Fitting a minibinder to a DUF4252 domain

How can a small helical protein hold a surface where greasy and polar side chains lie side by side? Covering the greasy ones releases water, but covering a polar one carries a cost unless it finds a new hydrogen-bond partner. That is the problem posed by this site, made of strands, loops and a flanking helix, on a DUF4252 domain-containing protein from Bacteroidota.

Target sequence: MRKITLLGIFIPILSFAQIDNKIEGLTLDMPCELEYTRNLGNQNNYACVVQDNNDRIKQYSVTVQNLFEDMNGLDQETLKAYKDQFLKTAKENATSNGEKTESIVLPNGQKALKIESYLTYSGHKFLNTSIVFLYKQKSFIVNLTTNDLEKSNNLTNRIKIK

Starting binder: MSKFEKLGKGGKSGKEKKFEKLFKAFSEIFKLFNALNKLQSAAFILKASSDDDSDEDILAFIEDLLDDVEEKLEAAFEKLIEILADDD

Folding the sequences together gives this model.
Amino acid sequence: MRKITLLGIFIPILSFAQIDNKIEGLTLDMPCELEYTRNLGNQNNYACVVQDNNDRIKQYSVTVQNLFEDMNGLDQETLKAYKDQFLKTAKENATSNGEKTESIVLPNGQKALKIESYLTYSGHKFLNTSIVFLYKQKSFIVNLTTNDLEKSNNLTNRIKIK
Amino acid sequence: MSKFEKLGKGGKSGKEKKFEKLFKAFSEIFKLFNALNKLQSAAFILKASSDDDSDEDILAFIEDLLDDVEEKLEAAFEKLIEILADDD
Repeated sequence: MRKITLLGIFIPILSFAQIDNKIEGLTLDMPCELEYTRNLGNQNNYACVVQDNNDRIKQYSVTVQNLFEDMNGLDQETLKAYKDQFLKTAKENATSNGEKTESIVLPNGQKALKIESYLTYSGHKFLNTSIVFLYKQKSFIVNLTTNDLEKSNNLTNRIKIK
Repeated sequence: MSKFEKLGKGGKSGKEKKFEKLFKAFSEIFKLFNALNKLQSAAFILKASSDDDSDEDILAFIEDLLDDVEEKLEAAFEKLIEILADDD
């Protein structure tokens, strides 16, 4: 019988080319499959890892916060003010921590904040890049953490908003 | 009104006070949310890069910080729910 080989075909190699991950209404083009890792209240976390056999590690992650389901119950002025304050607070927090920020616009006109920061453990240095935005009444942090310290990531381009 | 991002405009109504409480609650939740994300990334990197050494004390410390952040995040969500349920 010929049933067993189908599982082997889907797993080993095609995963590294380009993968459309659908995470809570967002499409993310990642080099690996995002897997659910943790839940805390209204917050879900997903992650995947690409590791060269040399020491180059890239962890992609998405953290989704479902602050309240009925943001349509807020009037338009309140919703706009909340959205503006959310990104302003994110920028102020990042700046107060000495992190580099850049206001950006995603493909569908969605405003976002790009945050770059460094994380050092026992002399090893990592670059953390986060794209922070609100979309469909959820807050998202799309994140890349890597010990490849060159600015070679294109994390913003991986966010496909329809 | 929408030109004035600050909440200090006139202290007019219960709606504006609820607005300010919501902003503060969402801001606190975001800070904890971001901290959790960074700690999870740090823990992952240490696990992946320390297969051949003893960084277990650092990993245990990060896990304790994750627990602390998660506890604070739960408290922040409970406060948000209280504000949303408050008619005043």

All structures here are computed, and so is every judgment that a swap strengthens, weakens or preserves binding; nothing is measured. The binder's first helix lies across the target's helix and strands, while its second reaches the region around target L40. Each mutant is built on, and compared with, the best design so far, called the incumbent. Swaps always name binder residues.

How does F23K look for binding? Prediction: promising, with binding improved. On the first helix, the phenylalanine rests against target Y82 and Q85, whereas the lysine touches only Q85. Binder L22 now meets Y82, and binder F19 leaves target T78 and A81 to join F26 against Q85. Removing the ring may let its neighbours settle better against the target's helix. F23K is carried forward.

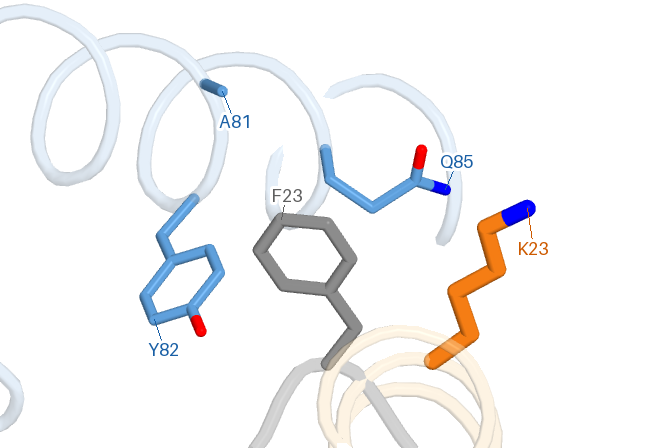
F23K beside target A81, Y82 and Q85, with the old side chain gray, the new one orange and target residues blue. Here and below, any dashes link polar atoms that lie close in one sampled model; the text follows the consensus of the predictions, so the two can differ.

Would K15Y+K18Y+Q40K+F77H tighten or loosen the grip on the target? Prediction: loosen it greatly. Binder Y15 gains a hydrogen bond to target T78, and binder K40 one to target T63, while position 18 still just grazes target Y82. On the second helix, H77 keeps target N42 but lets go of L67. The whole binder shifts, and its F30 and L84 lose target I115 and M71, respectively. The new hydrogen bonds apparently cannot compensate, though no single swap can be blamed. The incumbent stays.

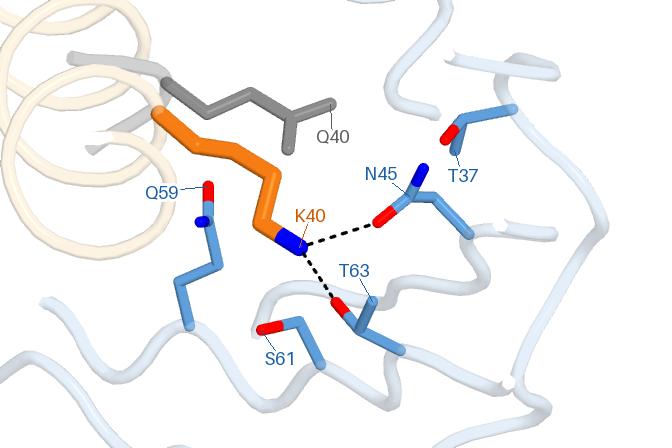
Q40K with target T37, N45, Q59, S61 and T63.

Is S49E a help, a hindrance or neither? Prediction: a severe hindrance. The serine, at the end of the first helix, has no lasting contact with the target, yet the glutamate mutant yields no reliable bound arrangement. The contacts do not explain this, although a larger, charged side chain may be hard to accommodate here. The swap is dropped.

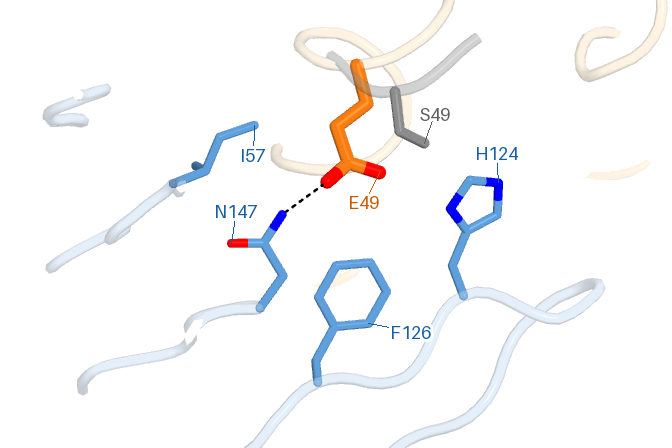
S49E with target I57, H124, F126 and N147.

Is the F26R mutant a stronger binder than the incumbent, or a weaker one? Prediction: a far weaker one. This first-helix phenylalanine nestles among target F68, Q85, F86 and T89, and with arginine the binder cannot be placed with confidence. A charged group is probably a poor substitute for a ring in such aromatic surroundings. F26 stays.

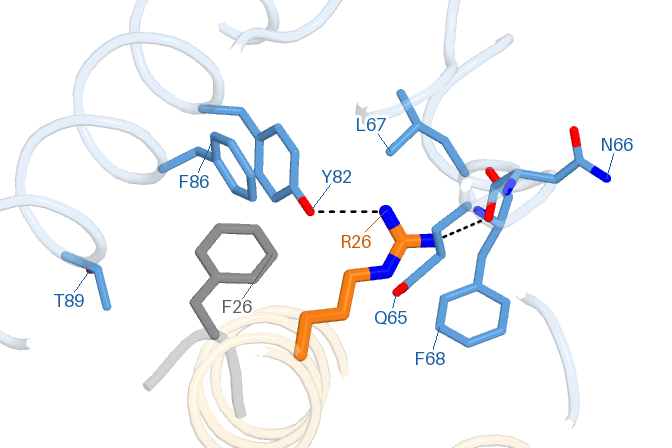
F26R with target Q65, N66, L67, F68, Y82, F86 and T89.

Before F33W goes on the order sheet, does it hurt binding? Prediction: no, it helps. Midway along the first helix, phenylalanine lies on target T63, Q65 and I141. Tryptophan keeps these, extends to F86, S139 and F140, and hydrogen-bonds to target Q43. Its broad ring and polar NH suit a mixed surface. Since that hydrogen bond comes and goes in later mutants, fuller packing is the likelier benefit. F33W joins the incumbent.

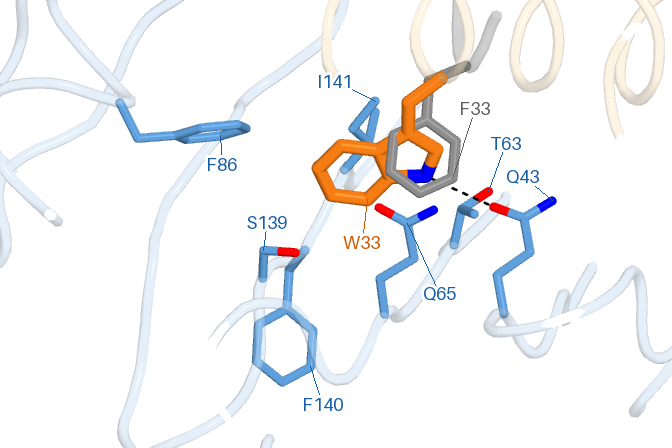
F33W with target Q43, T63, Q65, F86, S139, F140 and I141.

Does I81V leave binding increased, decreased or unchanged? Prediction: about unchanged. The second-helix isoleucine touches target D70, and the shorter valine loses that contact. A hydrocarbon against an acidic loop residue probably contributes little to begin with. I81 remains.

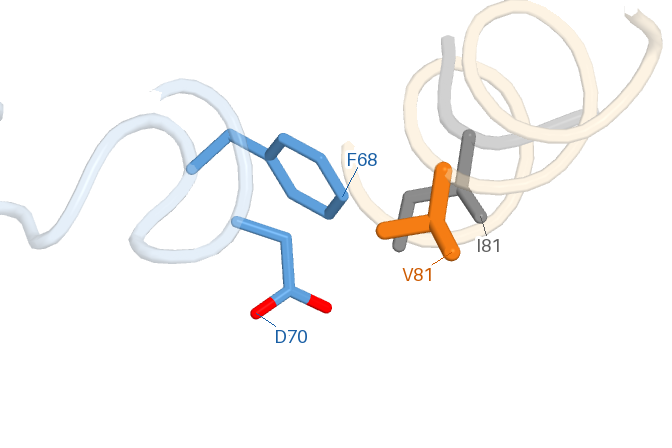
I81V with target F68 and D70.

How does E74N look for binding? Prediction: unremarkable, with little change. Glutamate and asparagine alike only skim the target's G41 and N42 loop from the second helix. Removing the charge while staying polar seems to offer this loop nothing new, and the swap is not kept.

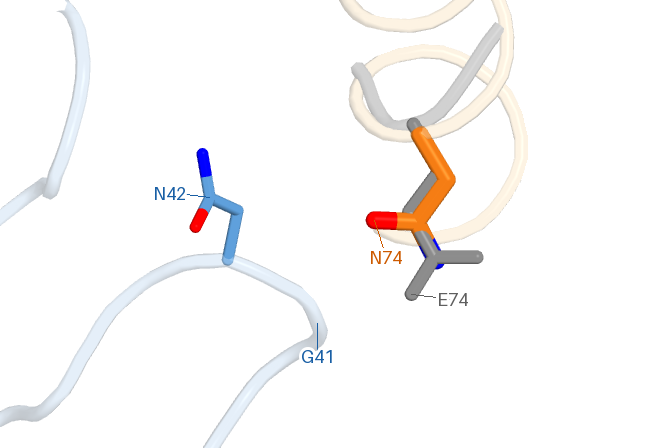
E74N with target G41 and N42.

Would F77K tighten or loosen the grip? Prediction: tighten it. The phenylalanine lies against target N42, Q65 and L67, and lysine trades that packing for a hydrogen bond to Q65. Nearby, binder E74 gains a hydrogen bond to the backbone of target N42. This amide-rich edge plausibly suits a long, flexible donor better than a ring. F77K is carried forward.

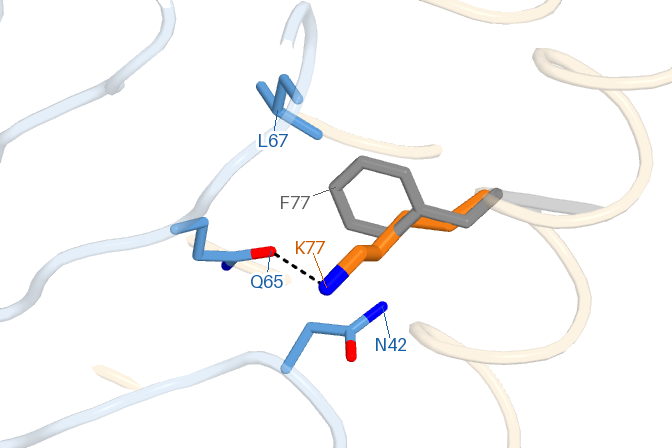
F77K with target N42, Q65 and L67.

What is the verdict on L66K: help, hindrance or neither? Prediction: neither, really. The second-helix leucine leans on target R38, so lysine puts two positive charges close together. One might expect a penalty, but flexible side chains with access to water may soften the repulsion. The incumbent keeps L66.

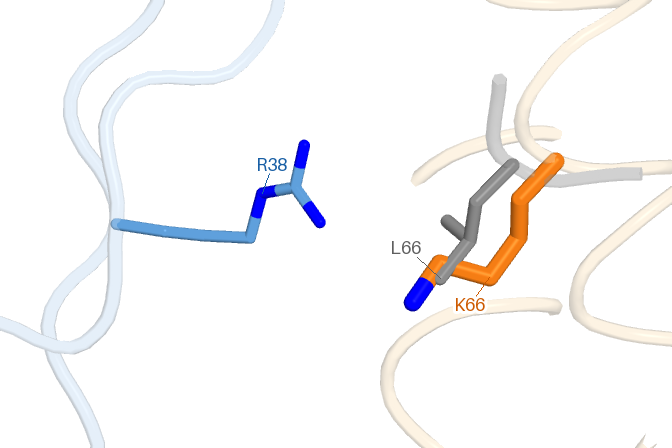
L66K with target R38.

Which better describes the I58L mutant, stronger or weaker? Prediction: neither; it binds about equally. Both isomers merely brush target S122 from the second helix, so moving the branch in the side chain probably matters little. The swap is set aside.

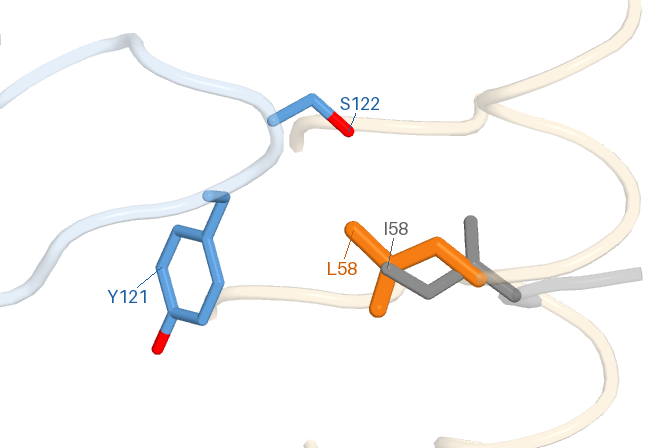
I58L with target Y121 and S122.

Would ordering K3Y mean giving up some binding? Prediction: no, it is essentially neutral. Near the binder's N-terminus, neither lysine nor tyrosine holds a contact with the target, so the ring has nothing to cover. The incumbent stands.

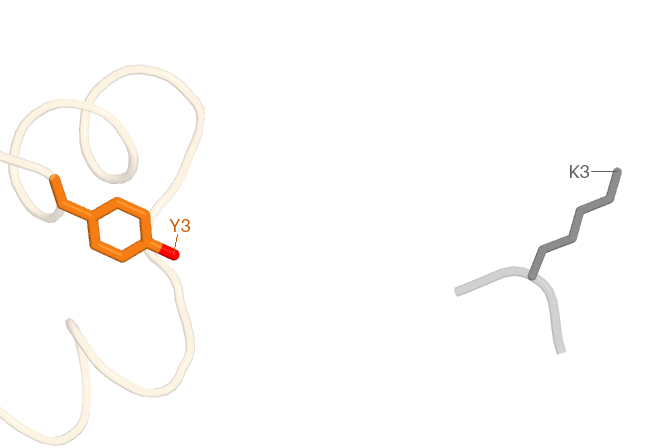
K3Y, with the old binder laid onto the new pose and no target residue close enough to draw.

Is binding increased, decreased or unchanged by S50E? Prediction: essentially unchanged. This position sits in the loop between the binder's helices, and neither side chain engages the target. Glutamate is tolerated here, unlike at neighbouring position 49, perhaps because the loop leaves it in water. The swap is not adopted.

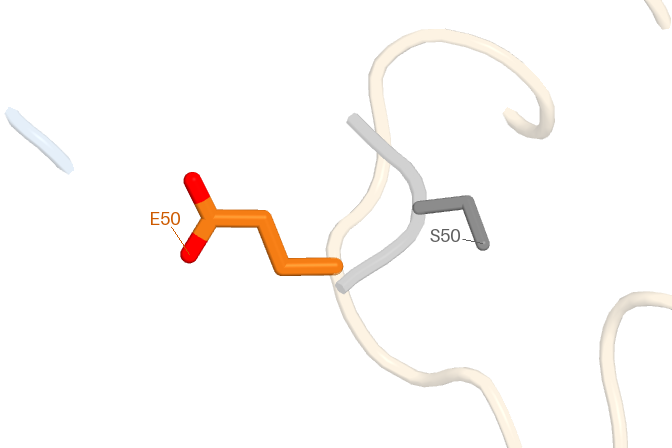
S50E, with no target residue close enough to draw.

How does F30L+I45L+I58D+L73Y look for binding? Prediction: very poor, with binding sharply reduced. Binder F30 reaches target F86, A90, N93, I115 and V132, but leucine manages only F86 and T89. Binder L45 keeps target F126 and T145 while exchanging Q59 and Y121 for I57. On the second helix, D58 and Y73 turn glancing contacts into hydrogen bonds with target S122 and Q65, respectively. Binder L22 and F26 also lose packing against the target's helix. Lost hydrophobic contact may outweigh the polar gains, but the swaps are not tested separately. None is kept.

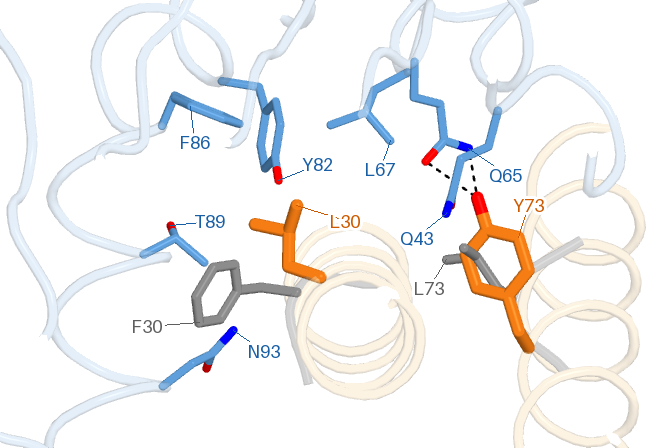
F30L and L73Y with target Q43, Q65, L67, Y82, F86, T89 and N93.

Would Q40M tighten or loosen the grip? Prediction: neither, likely. The first-helix glutamine hydrogen-bonds to target Q43 and touches N45. Methionine keeps N45 and replaces the bond with packing against target L40, which looks like an even trade. Binder Q40 stays.

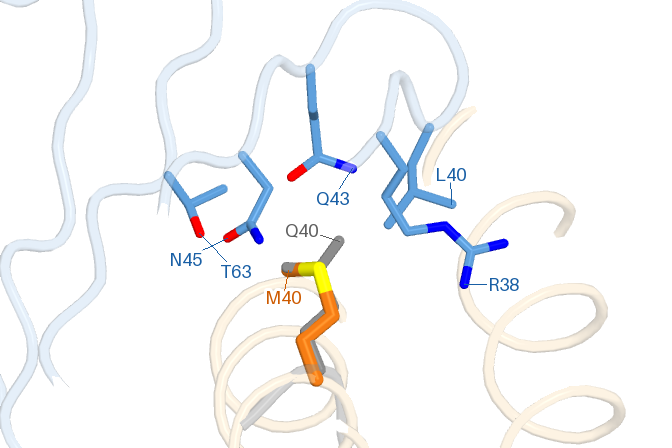
Q40M with target R38, L40, Q43, N45 and T63.

Is K3Y+A42V+E70A+E74I a help, a hindrance or neither? Prediction: a help. Binder V42 adds target F126 to the Y121 contact that alanine makes. Binder A70 still touches target L40, now without a charge beside that greasy side chain. Binder I74 gives up glutamate's backbone hydrogen bond and packs against both G41 and N42 of the target. Y3 remains out of contact and is neutral alone, so the gain probably comes from better nonpolar fit among the other swaps, with no way to single one out. All four are kept.

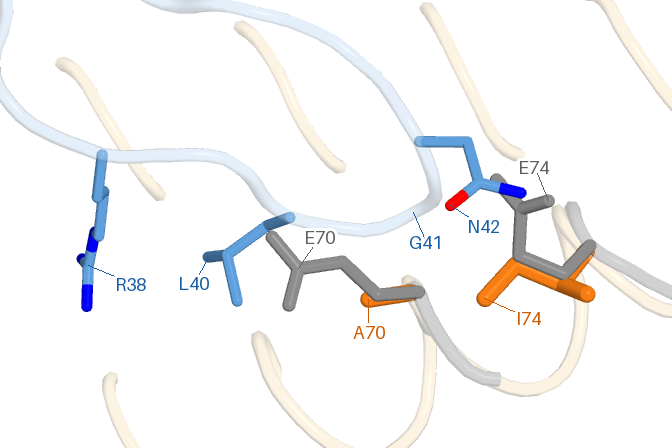
E74I and E70A with target R38, L40, G41 and N42.

This mutant is the best overall, carrying K3Y+F23K+F33W+A42V+E70A+E74I+F77K. It is predicted to bind far better than the start, with a confidently modelled interface.

Final binder: MSYFEKLGKGGKSGKEKKFEKLKKAFSEIFKLWNALNKLQSVAFILKASSDDDSDEDILAFIEDLLDDVAEKLIAAKEKLIEILADDD

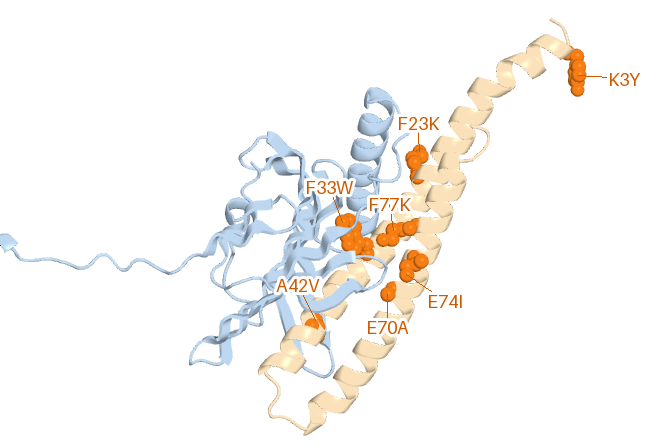
The final complex, with the target pale blue, the binder pale orange and side chains that differ from the start as orange spheres.

What does this target want? The predictions favor an aromatic core on the binder's first helix: F26 against target F68, Y82 and F86, F30 reaching I115 and V132, and tryptophan at 33 over I141. Further along, binder V42 and I45 cover target Y121 and F126, and F44 lies on target V49. Polar partners fill the space between, with binder N37 and S41 hydrogen-bonding to target N143 and T145, and binder K38 pairing with target E99. Of these positions, 37, 38, 41 and 44 are supported by modelled contacts alone.

At the margins, the predictions favor lysine over phenylalanine at binder positions 23 and 77, near target glutamines, and, as a group, nonpolar side chains at 42, 70 and 74. They argue against arginine at 26, glutamate at 49 and, less certainly, shrinking F30. Extra hydrogen bonds are not expected to rescue a design that loses its core packing.